The binder covered a largely helical surface of the [ribosomal protein bS18]-alanine N-acetyltransferase from Alphaproteobacteria, together with the strand at the target's N terminus and several neighbouring strands and loops. On this surface, hydrophobic side chains lay among arginines, glutamines and accessible backbone groups.

The target sequence was: MNQLLRPLARADATAAAALHAMCFPDPWSVKSFEETFEDEAVRAHGFWLGEQLVSFAMTKEVAGEADLLTIATDPARRLHGYAAQLIGALIVELEGAGITRMTLEVAEDNRAARQLYVRFGFTEDGRRRRYYEAGRDTPVDAVLMSRHLGV

The starting design, a 92-residue minibinder, was: NDYGDGEVLDDEEFARNNLKSAWNVVDWVEKFIKSDPTAEEIKEVIAYLELTIKVFKELNRVDNNKFAEEFDELVSLKSELVAELKELLAQH

Folding the sequences together gives this model.
């Protein structure tokens, strides 16, 4: 099985929507991904096994900063280094474009994602109390994290 | 915002997962070179390898250089494969 990391484009929107639906209870439509991938402020990368999209991530840039909009990995294929390589690819591209800060929000109970972001140099900036409610008995905080990029 | 979920990994497991994935890519590219690829396929694989080289340099910086020799070996090997692919492309 061959692995290929590449940028995503409008033509990949159907595959992105299918994977997003496997990972999230309120997934985006194909049309939403089409519009998002055509947005010049958005950067997206995906991992492919042959013709199957198995992981992707994307950011949106505003005022010299970039926010991680989503990162998704096929539940059957986690722990293969896809998320680490996607975050690394986004950091490399954003630094090359002169972006100076990358931000994200993560559920406080998502220990694996938080560890991954700490490894990439993200630090906690704050929290939004009871931000994540869907699919939970009790809401949990969003941990707001950021990292400087470049010099 | 999520997901690369699974287990919390120590530094060694994290590095080994990334190194294993990189070796799988190298093996795939070596077979790809022998498969009589088209010029467009060659260009796509070159772009992919060049991106992964940059990503691996970032991973080495983040990992406190604990596995620097293994990361540098893969960067060097990927760079050699890029050069080989460029030579193959020139024959098309």
């Amino acid at each position: 099985m061959n692995q290929l990391l590449r940028p995503l484009a409008r033509a990949d929107a159907t595959a992105a929507a299918a994977l997003h639906a496997m990972c999230f209870p309120d997934p985006w439509s194909v049309k939403s991904f089409e519009e998002t991938f055509e947005d010049e402020a958005v950067r997206a990368h995906g991992f492919w096994l042959g013709e199957q999209l198995v992981s992707f991530a994307m950011t949106k840039e505003v005022a010299g900063e970039a926010d991680l909009l989503t990162i998704a990995t096929d539940p059957a294929r986690r722990l293969h280094g896809y998320a680490a390589q996607l975050i690394g690819a986004l950091i490399v591209e954003l630094e090359g474009a002169g972006i100076t800060r990358m931000t994200l929000e993560v559920a406080e109970d998502n220990r694996a994602a938080r560890q991954l972001y700490v490894r990439f140099g993200f630090t906690e900036d704050g929290r939004r109390r009871r931000y994540y409610e869907a699919g939970r008995d009790t809401p949990v905080d969003a941990v707001l994290m950021s990292r400087h990029l470049g010099v | 915002n999520d997901y690369g979920d699974g287990e919390v990994l120590d530094d060694e497991e994290f590095a080994r997962n990334n190194l294993k994935s990189a070796w799988n890519v190298v093996d795939w590219v070596e077979k790809f070179i022998k498969s009589d690829p088209t010029a467009e396929e060659i260009k796509e694989v070159i772009a992919y390898l060049e991106l992964t080289i940059k990503v691996f340099k970032e991973l080495n910086r983040v990992d406190n250089n604990k596995f620097a020799e293994e990361f540098d070996e893969l960067v060097s090997l990927k760079s050699e494969l890029v050069a080989e692919l460029k030579e193959l492309l020139a024959q098309h």

Every statement about binding derives from a computed assessment of a modelled interface; neither structures nor outcomes were measured. The binder met the target through an N-terminal loop and two helices. Each variant was compared with the parent sequence, the best design up to that round.

Round 1 introduced N1I at the tip of the binder's loop, where asparagine had touched target L68 and hydrogen-bonded to its backbone. The mutation was predicted to be tolerated, without benefit, and was not kept. Isoleucine only grazed target I71, R78 and N110, while binder N17 gained a hydrogen bond to the backbone of target L79, possibly offsetting the loss.

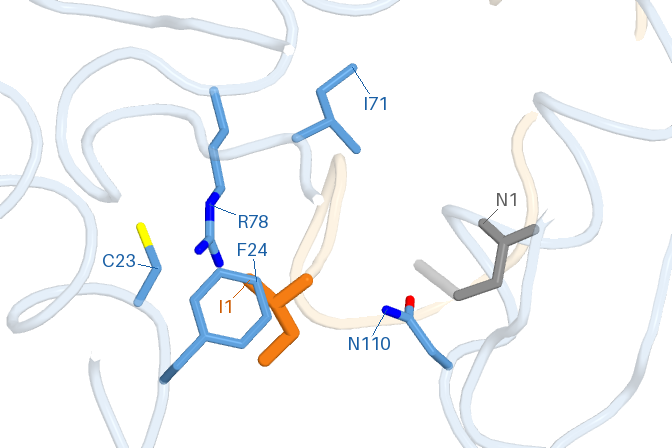
N1I near target I71, R78 and N110, with the old binder laid onto the new pose, the old side chain gray, the new one orange and target residues blue. Only one of the repeated predictions is pictured each time, with dashes for its possible hydrogen bonds; the discussion ignores those that don't recur across predictions.

In round 2, Y48S replaced a tyrosine of the binder's second helix that had rested against target L4 and L5 and hydrogen-bonded to the backbone of Q3. Predicted affinity increased greatly, and the variant became the parent sequence. Serine bonded to the backbone of target L5, and binder W28 and E44 settled against target L4. A small polar side chain probably let the helix sit more snugly along the strand.

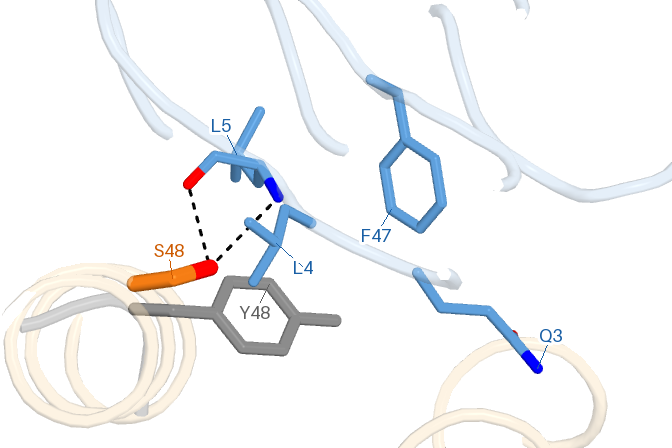
Y48S beside target Q3, L4, L5 and F47.

Round 3 tested S48W, exchanging the serine bonded to the target L5 backbone for tryptophan. This was predicted to be severely damaging, and serine stayed. The complex could not be modelled reliably, so crowding by the large ring remained only a plausible explanation.

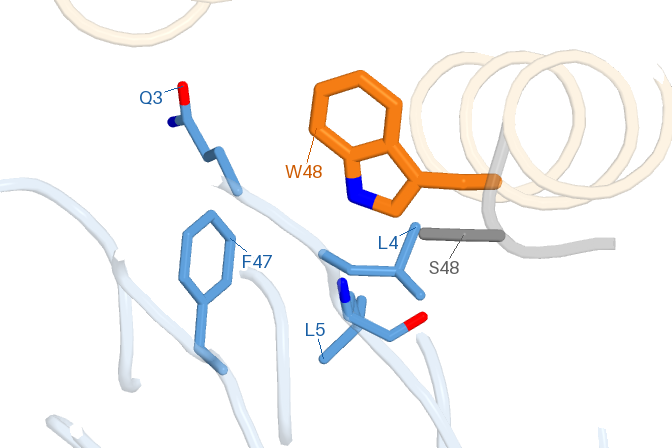
S48W beside target Q3, L4, L5 and F47.

L9F, in round 4, altered a binder loop residue whose backbone had hydrogen-bonded to target Q115 and R119. Predicted affinity was essentially unchanged, and the parent sequence stood. Phenylalanine kept the bond to R119, lost that to Q115 and reached target L79, apparently an even trade.

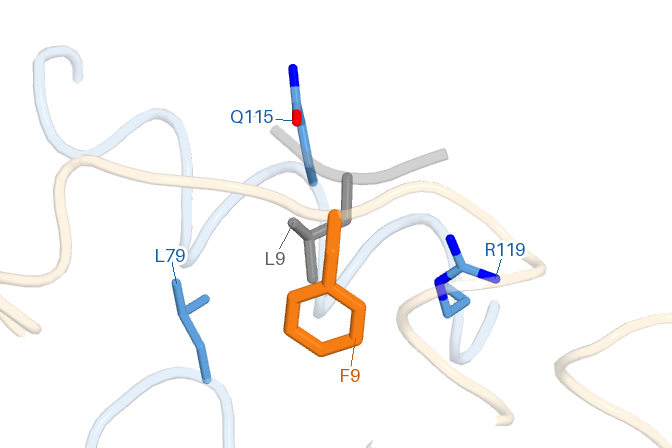
L9F with target L79, Q115 and R119.

Round 5 returned to the serine bonded to the target L5 backbone, with S48P. A large decrease in predicted affinity ruled the variant out. Proline touched target L4 but made no hydrogen bond, and binder E44 lost its contact with L4 and its salt bridge to target R6. The missing hydroxyl was a likely cause, perhaps compounded by proline's tendency to distort helices.

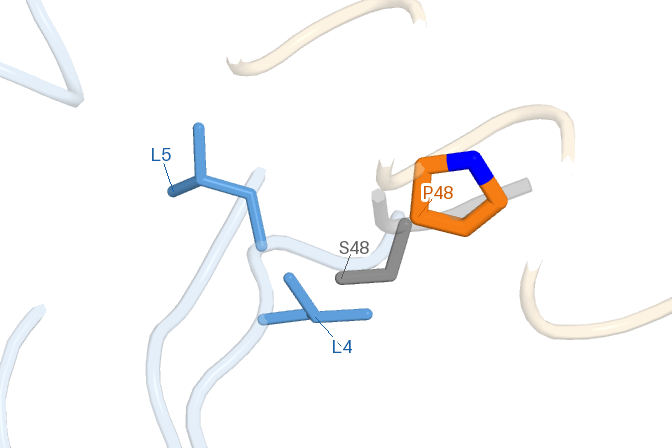
S48P next to target L4 and L5.

In round 6, S48V put valine in place of the same hydrogen-bonding serine. The mutation was predicted to be strongly damaging and was discarded. Valine lay against target L4, and binder E44 again lost its hold on target L4 and R6. Modest size alone seemed insufficient without the bond to the L5 backbone.

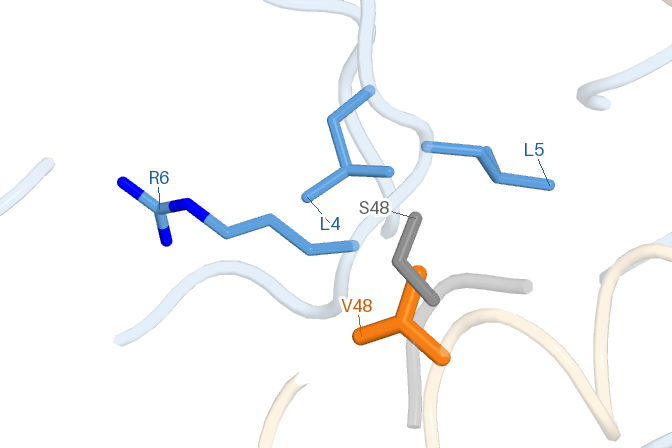
S48V next to target L4, L5 and R6.

Round 7 made E58L in the second helix, where glutamate had formed a salt bridge with target R147. The change was predicted to be advantageous and joined Y48S in the parent sequence. Leucine nestled against target G88, I91 and F120, and binder N18 gained a hydrogen bond to target Q85. Covering this nonpolar patch was probably worth more than the charge pair.

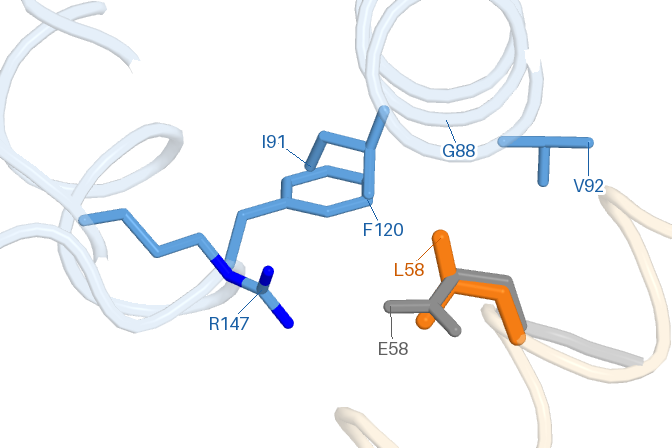
E58L among target G88, I91, F120 and R147.

N24D, in round 8, changed a residue of the binder's first helix that only brushed target Q3. Predicted affinity held level, and the variant was set aside. Aspartate made the same marginal contact, suggesting that the added charge had little to act on.

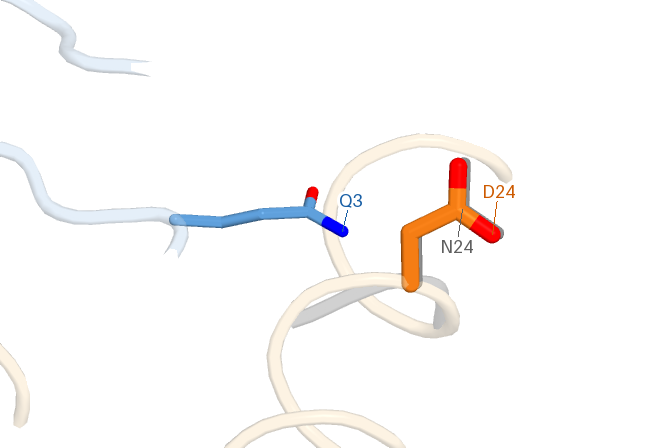
N24D near target Q3.

In round 9, E44D shortened the second-helix glutamate that lay on target L4 and paired with R6. It was predicted to be tolerated, leaving the parent sequence as it was. Aspartate made no lasting contact with the target, so the glutamate's interactions may have contributed little on balance.

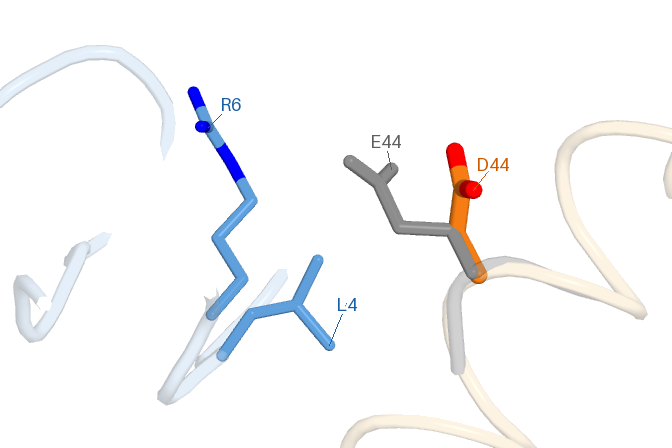
E44D with target L4 and R6.

Round 10 applied D2P to a loop aspartate that had contacted target I71 and Y117, hydrogen-bonding to Y117 and, through its own backbone, to N110. No appreciable change in predicted affinity followed, and aspartate was retained. Proline merely skimmed target residues including C23, F24 and N110; the contacts did not explain why losing those bonds cost so little.

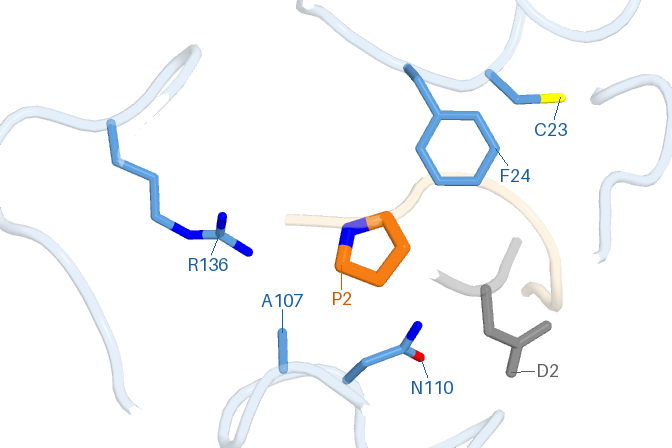
D2P near target C23, F24 and N110, with the old binder laid onto the new pose.

In round 11, V55T altered a second-helix valine seated against target Q85, G88 and A89. Predicted affinity decreased, so valine remained. Threonine kept only the G88 contact. The two side chains have similar shapes, which suggested that a hydroxyl was poorly suited to this close packing against the target helix.

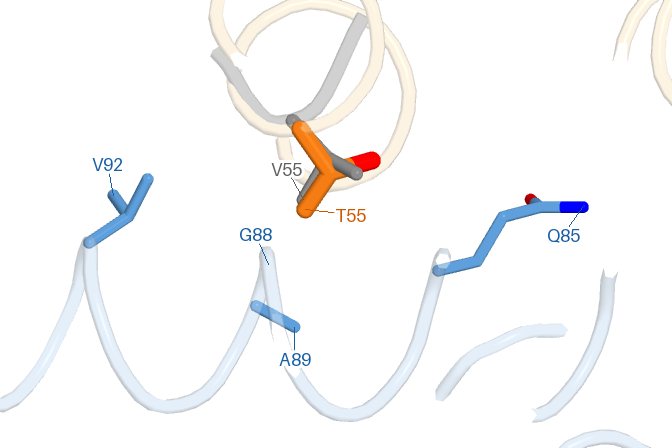
V55T facing target Q85, G88, A89 and V92.

Round 12 combined N24D+D63L; binder N24 had lightly touched target Q3, and D63, in the second helix, had formed a salt bridge with target R119. The pair was predicted to be advantageous, and both mutations entered the parent sequence. D24 and L63 made only glancing contact with Q3 and R119, respectively, while binder N18 gained contact with target G81. Because N24D alone had been neutral, the gain probably required D63L, although that mutation was not tested alone and the contacts offered no clear mechanism.

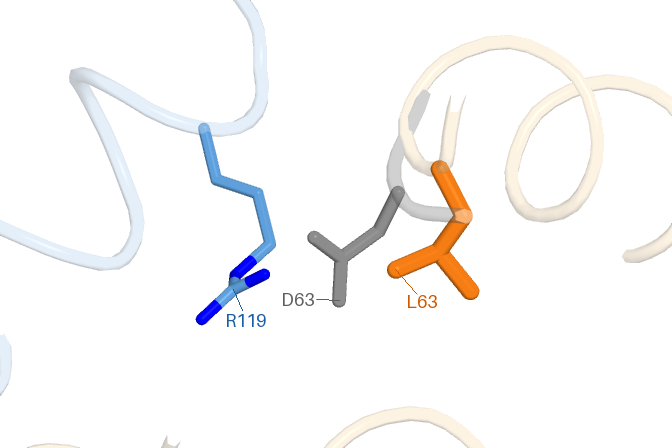
D63L beside target R119.

N17Q+N18H followed in round 13, in the first helix. Binder N17 had touched target L79 and H80 and bonded to the L79 backbone, while N18 had touched target G81 and bonded to Q85. The combination was predicted to be damaging and was dropped. Q17 added a bond to the G81 backbone, but H18 and binder S21 both lacked the earlier bonds to Q85. Disruption of this polar network was a likely cause, though neither mutation could be blamed individually.

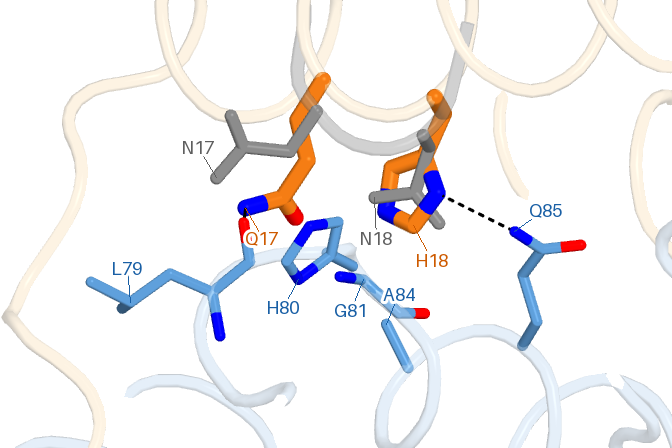
N17Q+N18H with target L79, H80, G81 and Q85.

Round 14 examined L58M at the leucine covering target G88, I91 and F120. Predicted affinity stayed about the same, and leucine was kept. Methionine covered the same residues, consistent with a patch that accepted either hydrophobic side chain.

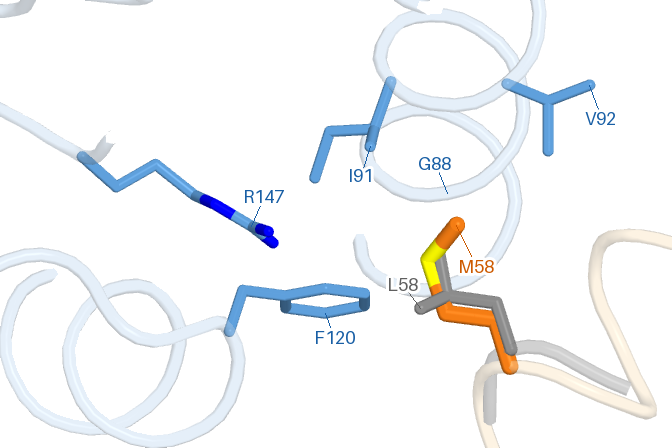
L58M among target G88, I91 and F120.

In round 15, N18F+S21T replaced first-helix residues that both hydrogen-bonded to target Q85; N18 had also touched target G81, and S21 had bonded to the target H80 backbone. Predicted affinity decreased, and the parent sequence was retained. F18 lay against G81 and Q85, while T21 kept the H80 bond and reached target F47 and Y82. The added packing apparently failed to repay the lost bonds to Q85, although the two mutations were not separated.

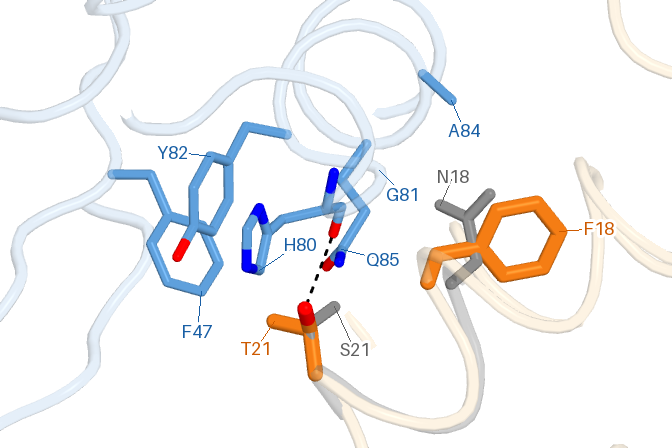
N18F+S21T with target F47, H80, G81, Y82 and Q85.

Round 16 paired N1M+W28D. Binder N1 had hydrogen-bonded to the target L68 backbone and to Y132, and W28, in the first helix, had rested on target M1 and N2. Together the mutations were predicted to be tolerated, but they were not carried forward. The new methionine lay along target L68 to I71 and formed a backbone bond with E105, while D28 kept the tryptophan's partners and added hydrogen bonding to target Q3. The cost of burying a charge, or opposing effects of the two mutations, may have cancelled these gains.

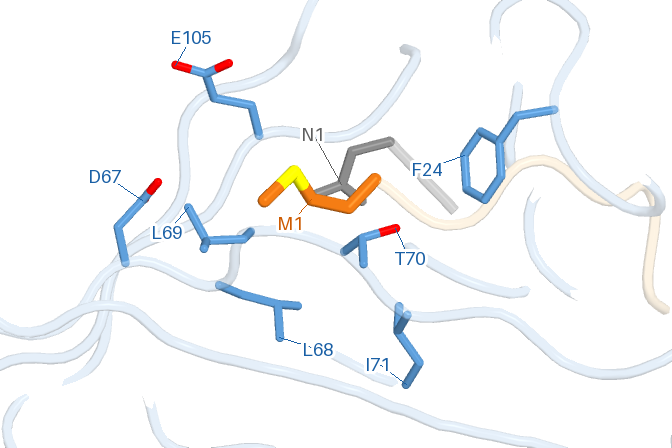
N1M alongside target L68, L69, T70, I71 and E105.

Round 17 repeated E44D in the current parent sequence, where glutamate still touched target L4 and paired with R6. Predicted affinity again showed no real change, and glutamate stayed. Aspartate scarcely reached L4, supporting the inference that this salt bridge was dispensable.

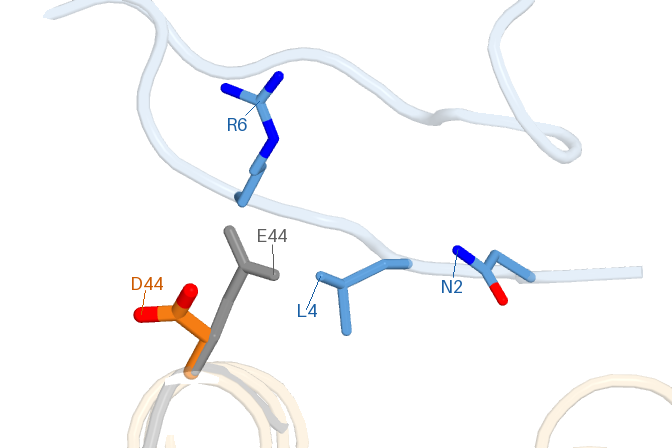
E44D with target N2, L4 and R6.

The best design overall was that of round 12, which carried N24D+Y48S+E58L+D63L and had a far higher predicted affinity than the starting design.

Its sequence was: NDYGDGEVLDDEEFARNNLKSAWDVVDWVEKFIKSDPTAEEIKEVIASLELTIKVFKLLNRVLNNKFAEEFDELVSLKSELVAELKELLAQH

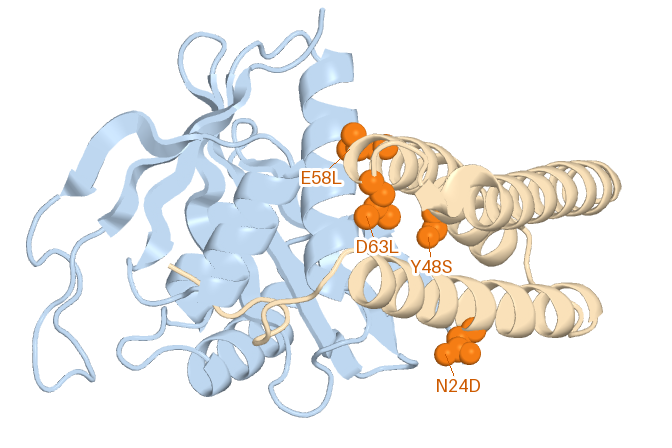
The whole final complex, with the target pale blue, the binder pale orange and side chains that differ from the start shown as orange spheres.

Against this target, the predictions favored above all a small hydrogen-bonding side chain at binder position 48, facing the backbone of target L5. Serine far outperformed tyrosine, tryptophan, proline and valine there. Further along the helix they favored nonpolar residues: valine over threonine at 55, against target Q85, G88 and A89, and leucine or methionine at 58, over target G88, I91 and F120. In the first helix they favored retaining the compact polar residues N17, N18 and S21, bonded to the target's L79 and H80 backbone and to Q85, over the bulkier pairs tried.

Salt bridges from binder positions 44, 58 and 63 appeared expendable, and the mutations tried at 1, 2, 9, 24 and 28 made little predicted difference. The features to avoid, on this modelled evidence, were bulk or loss of the hydroxyl beside the target's N-terminal strand, polarity over its nonpolar helical patch, and the sacrifice of hydrogen bonds to Q85 for extra packing.